Engineer: The target is a maltose/galactoside acetyltransferase domain-containing protein from Cyanophyceae: MMEKTEKQKMLAGELYSYEDPELIAENKQAYRILRKYNLTTEEEQDLRYEIITELFGQVGKKVNIVPPFYCDYGKNIYVGENLFINFGCVILDCNTCSYW

The starting binder is a nanobody, numbered sequentially along its chain: QVQLQESGGGTVQPGGSLKLSCSAAPEYAEKFRRQGWFRQAPGQEREFVAGISKAVSRTYYADSVKGRFTISRDNAMNAVYLQMNSVKAEDTAVYYCAAITDVGYRFRLEDIDYWGQGTQVTVSS

Co-folded model of the target and the binder:
Amino acid sequence: MMEKTEKQKMLAGELYSYEDPELIAENKQAYRILRKYNLTTEEEQDLRYEIITELFGQVGKKVNIVPPFYCDYGKNIYVGENLFINFGCVILDCNTCSYW
Amino acid sequence: QVQLQESGGGTVQPGGSLKLSCSAAPEYAEKFRRQGWFRQAPGQEREFVAGISKAVSRTYYADSVKGRFTISRDNAMNAVYLQMNSVKAEDTAVYYCAAITDVGYRFRLEDIDYWGQGTQVTVSS
């Protein structure tokens, strides 16, 4: 029987350490990716989609997210197809977030 | 015809460090969306080690190497590096550079479009 990591506790809705090195590293990576995403222009739709496929845990076709966008980790976000998210959206994905 | 070329392999003591490099011919590098490293020990299936995306330099690691190996990319040189620290005997394998050209694909064996020829890493005392 294995002890849960702080990430496993977080995703399970349990008490966890926000300062855990793994969680901090993942959060910093997401912020770096978001900075690049939020600097893209309307002419860069292919790049926006490519970045989202690297940021999210799953993303379907015809997903459009208008910058600015913010989240804690990104990889806990799962989206389906034909999703539109308008500017200024914030998803606090300290648990699995699914959108269809 | 070599699309990806590994270098930097060799013999290293347990606990030591080694840096692998992967260069790509320019005509192929333009197509890449993700690049990475796999490894294969004798009698074993080729397994994922580390990967990096071209668009945002997002890094991915197998659990067995997290905290010990670091993947990085040089955009100007179209080169990918694997810094191997705190190496263990079980890291002994042939290391292969790999590349993916399609958006959305991850680092499964069937998703790899290009492979290097491999470079031997041997961890021995």

Analyst: All structures and effects here are computed, by comparing predicted interfaces, and none is measured.

Engineer: Evaluate how S53D+Y60D affects the starting binder.

Analyst: It probably underperforms the start, which remains our reference. Both swaps add negative charge to CDR2, but neither design docks convincingly, so contacts cannot explain the difference.

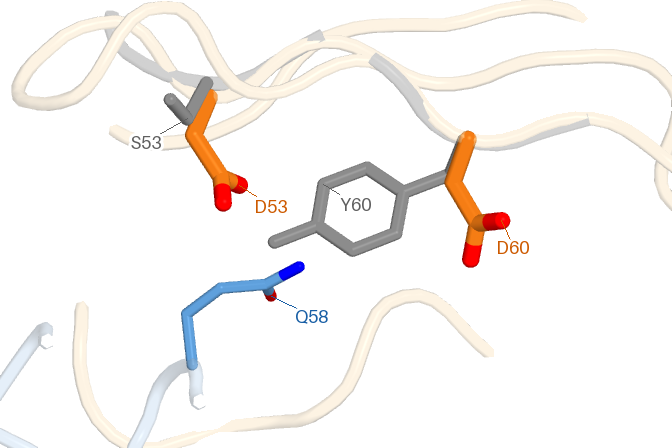
S53D+Y60D near target Q58, with the old binder laid onto the new pose, old side chains in gray, new ones in orange and target residues in blue. Dashes in these pictures mark polar contacts in a single prediction; only those that persist from model to model count as bonds in the text.

Engineer: Could S53G+A55V+G104Q give the binder a tighter hold on the target?

Analyst: Yes, a far tighter predicted hold, and this becomes the reference. A defined pose emerges. In CDR2, V55 rests against target E50 and makes a backbone hydrogen bond to target E54, which the binder's G53 just grazes. In CDR3, Q104 hydrogen-bonds to target Y49. Glycine may leave room beside the helix while valine adds nonpolar surface, but the swaps share the credit.

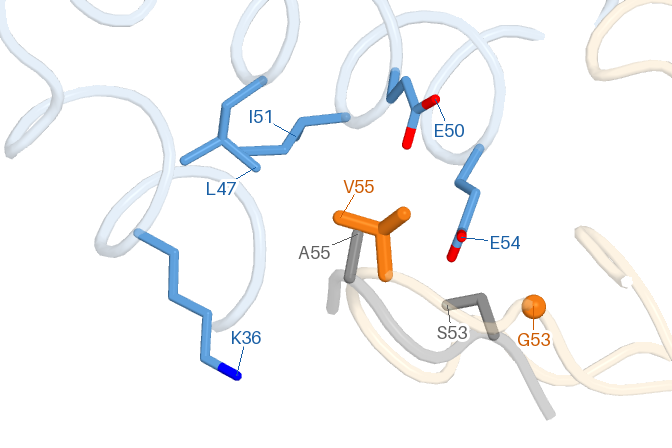
A55V and S53G beside target K36, L47, E50, I51 and E54.

Engineer: Should I expect G53S+V55A to leave binding intact, or change it?

Analyst: Expect a change for the worse, so the reference stays. Serine leans on target E54 and alanine still meets E50, but binder positions 54, 55 and 56 lose their backbone hydrogen bonds to E54. The binder's R34 trades its bond to target T53 for a salt bridge with E54. The two reversions appear to unseat CDR2.

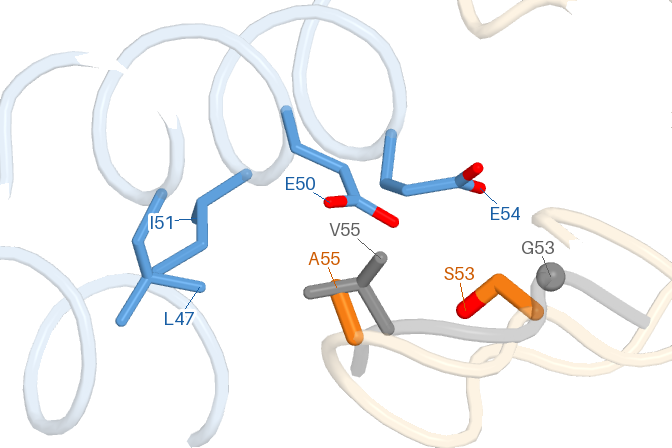
V55A and G53S with target L47, E50, I51 and E54.

Engineer: How would binding shift if the binder took on R33L+V56P+S57N?

Analyst: It would likely weaken greatly, with no reliable pose left. In the reference, R33 in CDR1 forms a salt bridge with target E50. V56 nestles against target I33, I51 and E54, with backbone bonds to R32 and E54, and the binder's S57 also bonds to E54 through its backbone. Leucine has no charge and proline no backbone NH, so either could be costly.

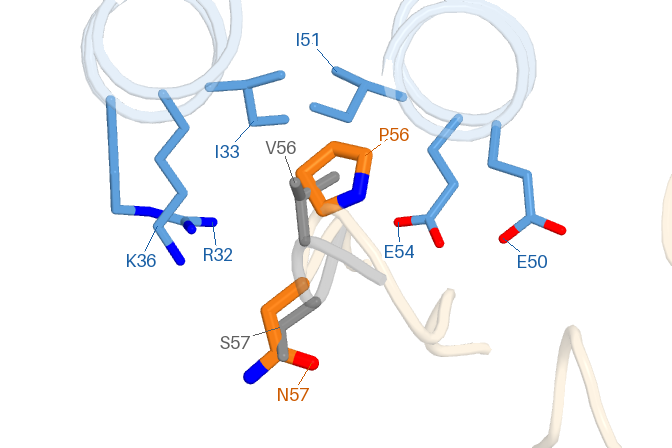
V56P and S57N laid onto the earlier pose, near target R32, I33, E50, I51 and E54.

Engineer: Is the R34S+G53A+Y60D variant a stronger binder?

Analyst: No, it is predicted to be much weaker and finds no settled position. The reference uses R34 to reach the backbone of target T53, and Y60 to bond to the target's E54 backbone and lie against K75. Serine is much shorter, and aspartate replaces a ring with negative charge near E54. Those are plausible costs, though I cannot separate them from G53A.

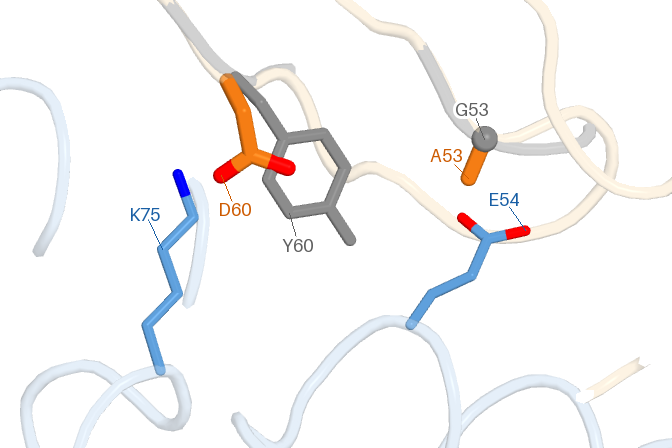
Y60D and G53A laid onto the earlier pose, beside target E54 and K75.

Engineer: State how V56Q+V103N alters the interaction.

Analyst: The modelled interaction is greatly diminished, and docking becomes uncertain. V56 had covered target I33 and I51, while V103 in CDR3 lay against target E50 and T53. Both become polar amides, which probably suit these close-fitting sites less well because burying them means shedding bound water.

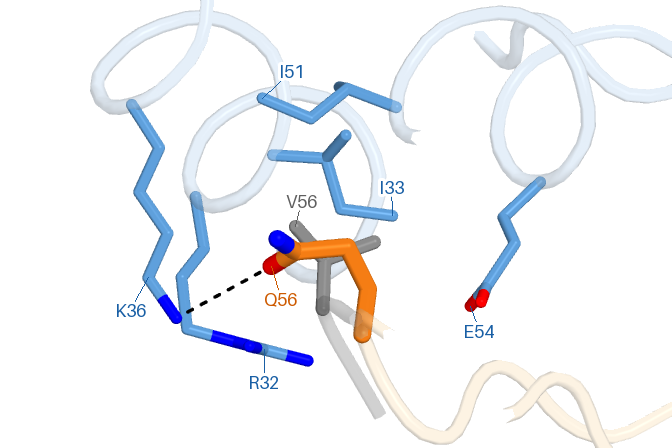
V56Q among target R32, I33, K36, I51 and E54.

Engineer: Evaluate G53S+Q104L against the reference.

Analyst: It probably matches the reference, which we keep. Serine hydrogen-bonds to target E54, while leucine gives up the bond to target Y49 and settles against V59 and K61 in a target loop. The binder's S57 and R58 lose backbone bonds to E54. Gains and losses may cancel, and serine at 53 seems tolerable in this combination.

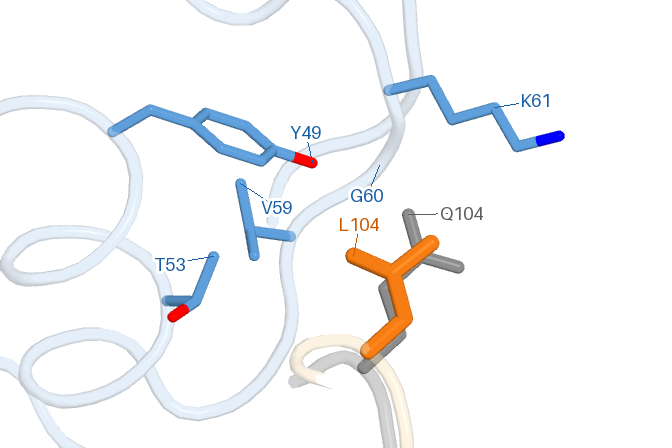
Q104L with target Y49, T53, V59, G60 and K61.

Engineer: Could R58G+Y60W tighten the hold?

Analyst: Yes, the predicted hold is tighter, and both swaps enter the reference. The binder's R58 had reached widely, including to target Q29, I33 and E54, but it also put positive charge near target K75. Glycine keeps only the backbone bond to E54. Tryptophan loses tyrosine's hydrogen bond but lies against target E54 and K75, and the binder's V55 now reaches target L47 and I51. Less repulsion and better nonpolar contact may outweigh the lost bonds.

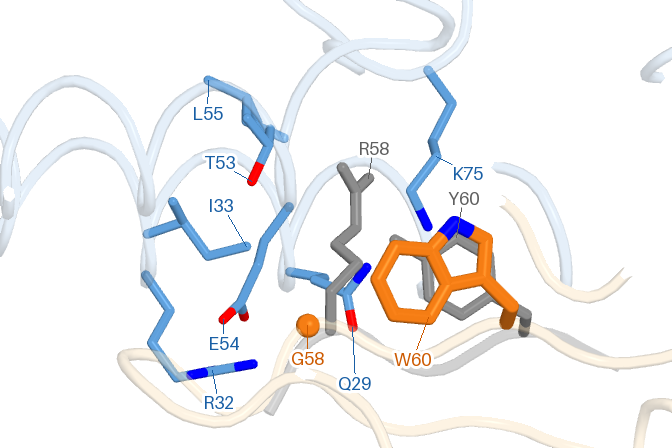
R58G+Y60W with target Q29, I33, E54, L55 and K75.

Engineer: Should I expect R33K+R34D to preserve binding or change it?

Analyst: Expect a large change for the worse, with no dependable pose. The arginines had engaged target E50 and the T53 backbone. Lysine keeps the charge but lacks arginine's broad hydrogen-bonding tip. Aspartate cannot donate to a backbone carbonyl, and may be repelled by this acidic helix.

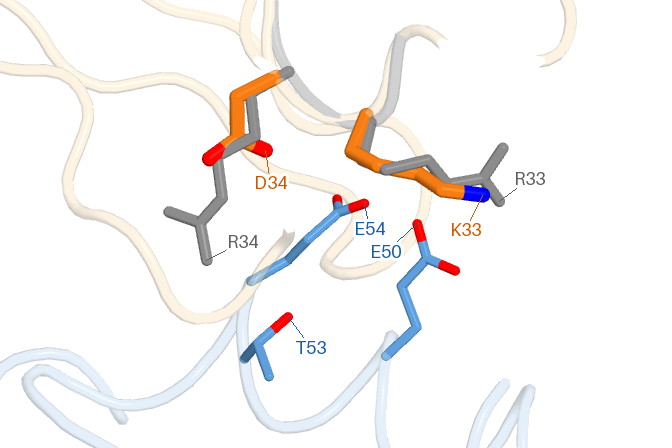
R34D and R33K laid onto the earlier pose, facing target E50, T53 and E54.

Engineer: How would binding shift with G58A+Y105K?

Analyst: It would probably strengthen, making this the reference. Alanine keeps the backbone bond to target E54 and adds a methyl group against that residue, which the binder's V55 now touches too. Q104 moves from target Y49 to the target's V59 backbone and K61. Position 105 in CDR3 has no lasting target contact before or after, so any contribution from lysine is unexplained by contacts.

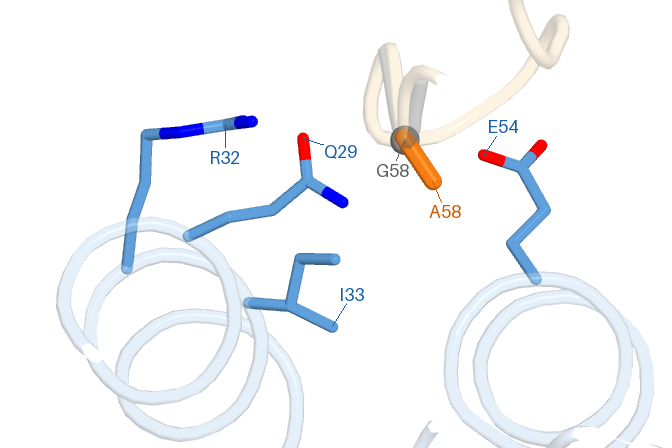
G58A beside target Q29, R32, I33 and E54.

Engineer: Is R33H+R106V a stronger binder?

Analyst: No, it is predicted to be weaker. Histidine loses the salt bridge and only brushes target E50 and E54. R106 in CDR3 had hydrogen-bonded to the backbone of target T53, F56 and G57, where the helix gives way to a loop, whereas valine merely skims G57. The binder's V55 also leaves target L47 and I51. Arginine's reach and hydrogen-bond donors are probably missed.

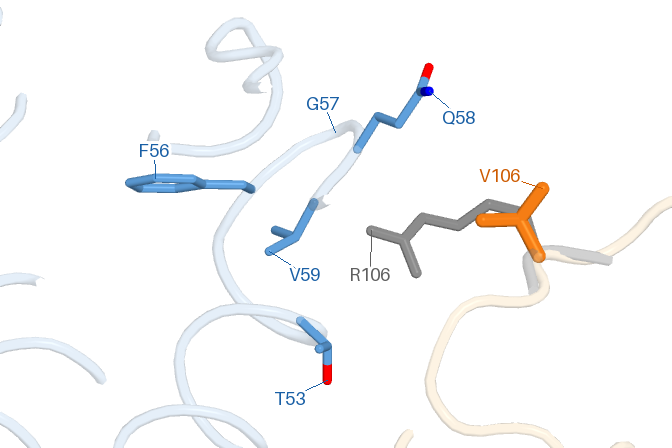
R106V near target T53, F56, G57, Q58 and V59.

Engineer: State how R34A+V56H+A58Y alters the interaction.

Analyst: It is sharply diminished in the prediction, and the pose is no longer trustworthy. Alanine cannot reproduce R34's bonds to target T53. Rings also replace the compact V56, beside target I33 and I51, and A58, beside target E54. Lost anchoring and crowding are both possible causes.

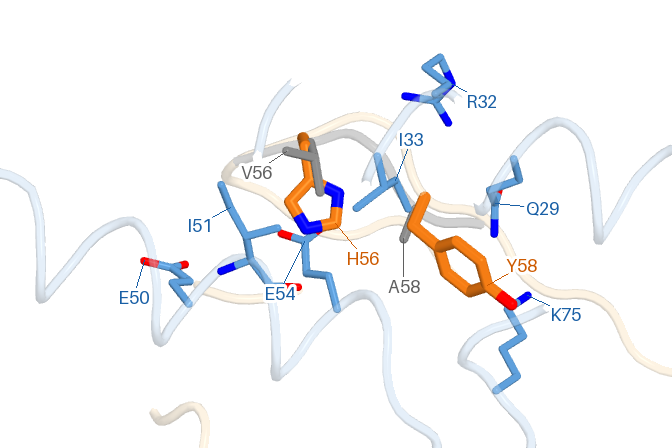
V56H and A58Y laid onto the earlier pose, near target Q29, I33, I51, E54 and K75.

Engineer: Evaluate R33S+R34S against the reference.

Analyst: It probably underperforms, though it still docks. The salt bridge to target E50 and R34's bonds to target T53 vanish. S33 hardly reaches target E54, S34 makes no consistent contact, and V55 loses target L47, I51 and E54. This suggests that the CDR1 arginines also help seat CDR2.

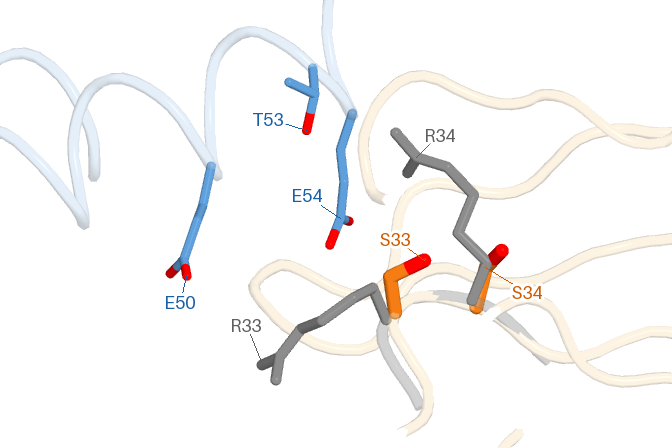
R33S+R34S opposite target E50, T53 and E54.

Engineer: Could V56A+A58Y give a tighter hold?

Analyst: No, the predicted hold is looser. Alanine still meets target I33 and I51, but loses valine's fit against K36 and E54 and the backbone bond to R32. Tyrosine spreads over target Q29, I33, E54, L55 and K75, while the binder's T59 loses its backbone bond to K75. The broader contact apparently fails to compensate.

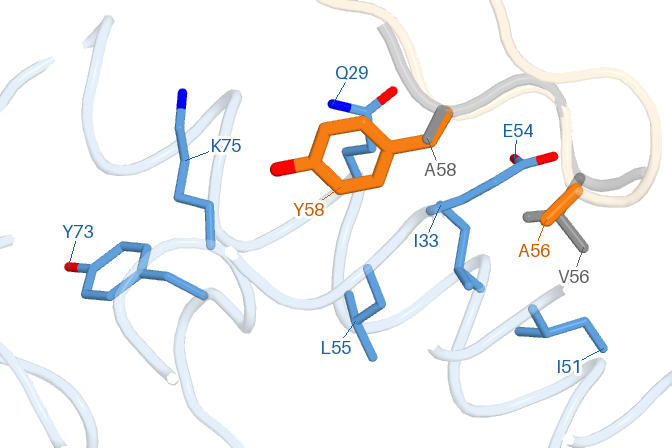
V56A+A58Y with target Q29, I33, I51, E54, L55 and K75.

Engineer: Should I expect G53V+K54Y+V56L to leave binding intact?

Analyst: Expect it to get much worse, with no credible docking. In the reference, G53 skirts target E54, K54 bonds to it through the backbone, and V56 fits between the target's helices. Leucine keeps position 56 nonpolar, but all three swaps add bulk, which may prevent CDR2 from approaching closely.

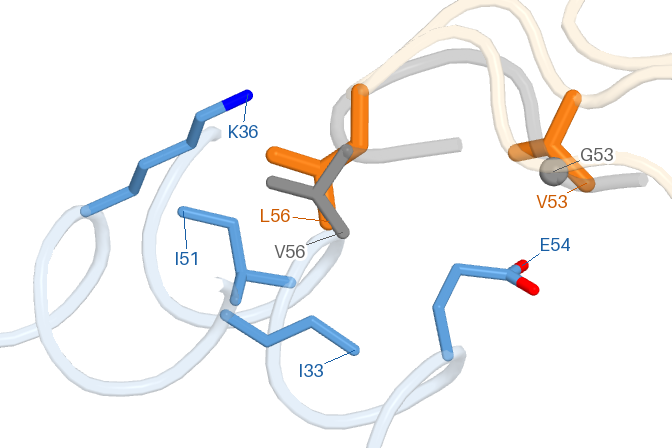
V56L and G53V near target I33, K36, I51 and E54.

Engineer: How would binding shift with G53Y+T59N?

Analyst: It would likely weaken a great deal, although a pose survives. Tyrosine presses against target E54, while the binder's S57 loses its backbone bond there and V55 leaves target L47 and I51. Asparagine retains backbone bonds to target Q29 and K75 but loses threonine's side-chain bond to Q29. The ring may wedge CDR2 away, though T59N could contribute.

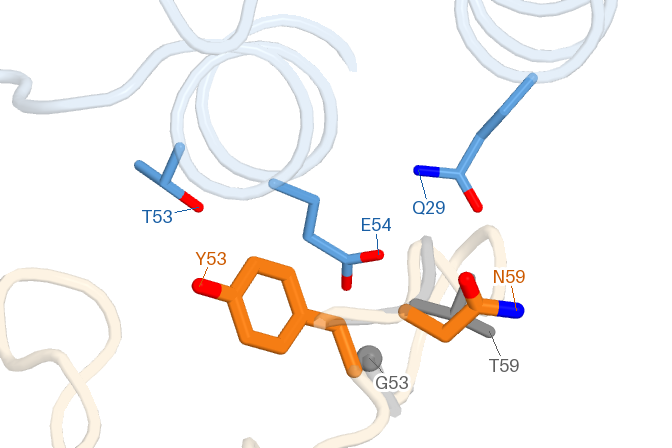
T59N and G53Y with target Q29, T53 and E54.

Engineer: Is S57Q+A58Y+R106Y a stronger binder?

Analyst: No, it is predicted to be weaker. Glutamine preserves the backbone bonds to target R32 and E54. Y58 again makes broad contact, and again the binder's T59 loses its bond to target K75. Y106 keeps a bond to the target's T53 backbone but loses F56 and G57. The binder's R34 also loses the T53 backbone, while Q104 regains target Y49. The lost backbone bonds may account for the decline.

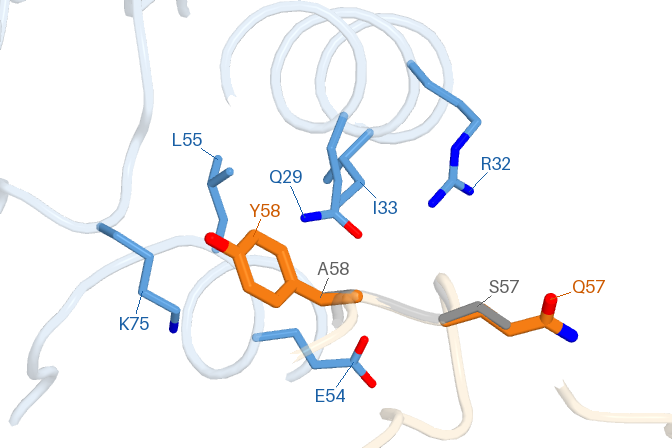
A58Y and S57Q beside target Q29, R32, I33, E54, L55 and K75.

Engineer: Which design comes out best overall?

Analyst: The one carrying S53G+A55V+R58A+Y60W+G104Q+Y105K. Its predicted binding is far better than the start's, with moderate confidence in the interface: QVQLQESGGGTVQPGGSLKLSCSAAPEYAEKFRRQGWFRQAPGQEREFVAGIGKVVSATWYADSVKGRFTISRDNAMNAVYLQMNSVKAEDTAVYYCAAITDVQKRFRLEDIDYWGQGTQVTVSS

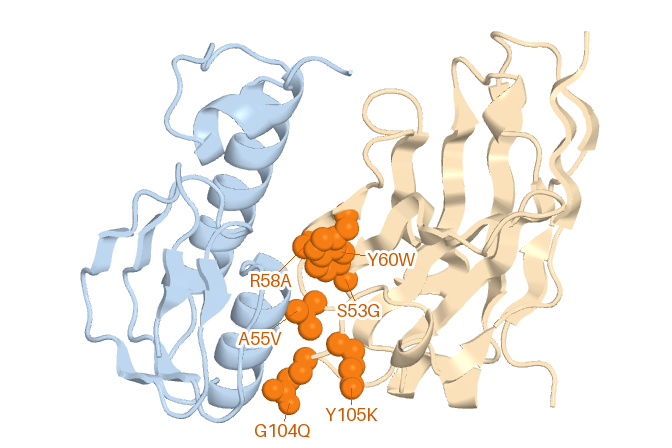
The final complex, with the target in pale blue, the binder in pale orange and side chains that differ from the start as orange spheres.

Engineer: What does this target want from a binder?

Analyst: The predictions favor a close fit around target E54, with backbone hydrogen bonds from binder positions 54 to 58. They favor valines at 55 and 56 against the target's nonpolar L47, I51 and I33, and small residues at 53 and 58. Binder T59 engages target Q29 and K75, and W60 covers E54 and K75.

Around that core, they favor arginine at 33 for target E50, at 34 for T53, and at 106 for the backbone of T53, F56 and G57. Binder V103 rests against target E50 and T53, Q104 reaches the target loop at V59 and K61, and framework K66 pairs with target E22 and E26.

They disfavor bulk at binder 53 or 58, replacing V56 or those arginines, and aspartate at 34 or 60. Since every trial combines swaps, these single-position preferences remain inferences.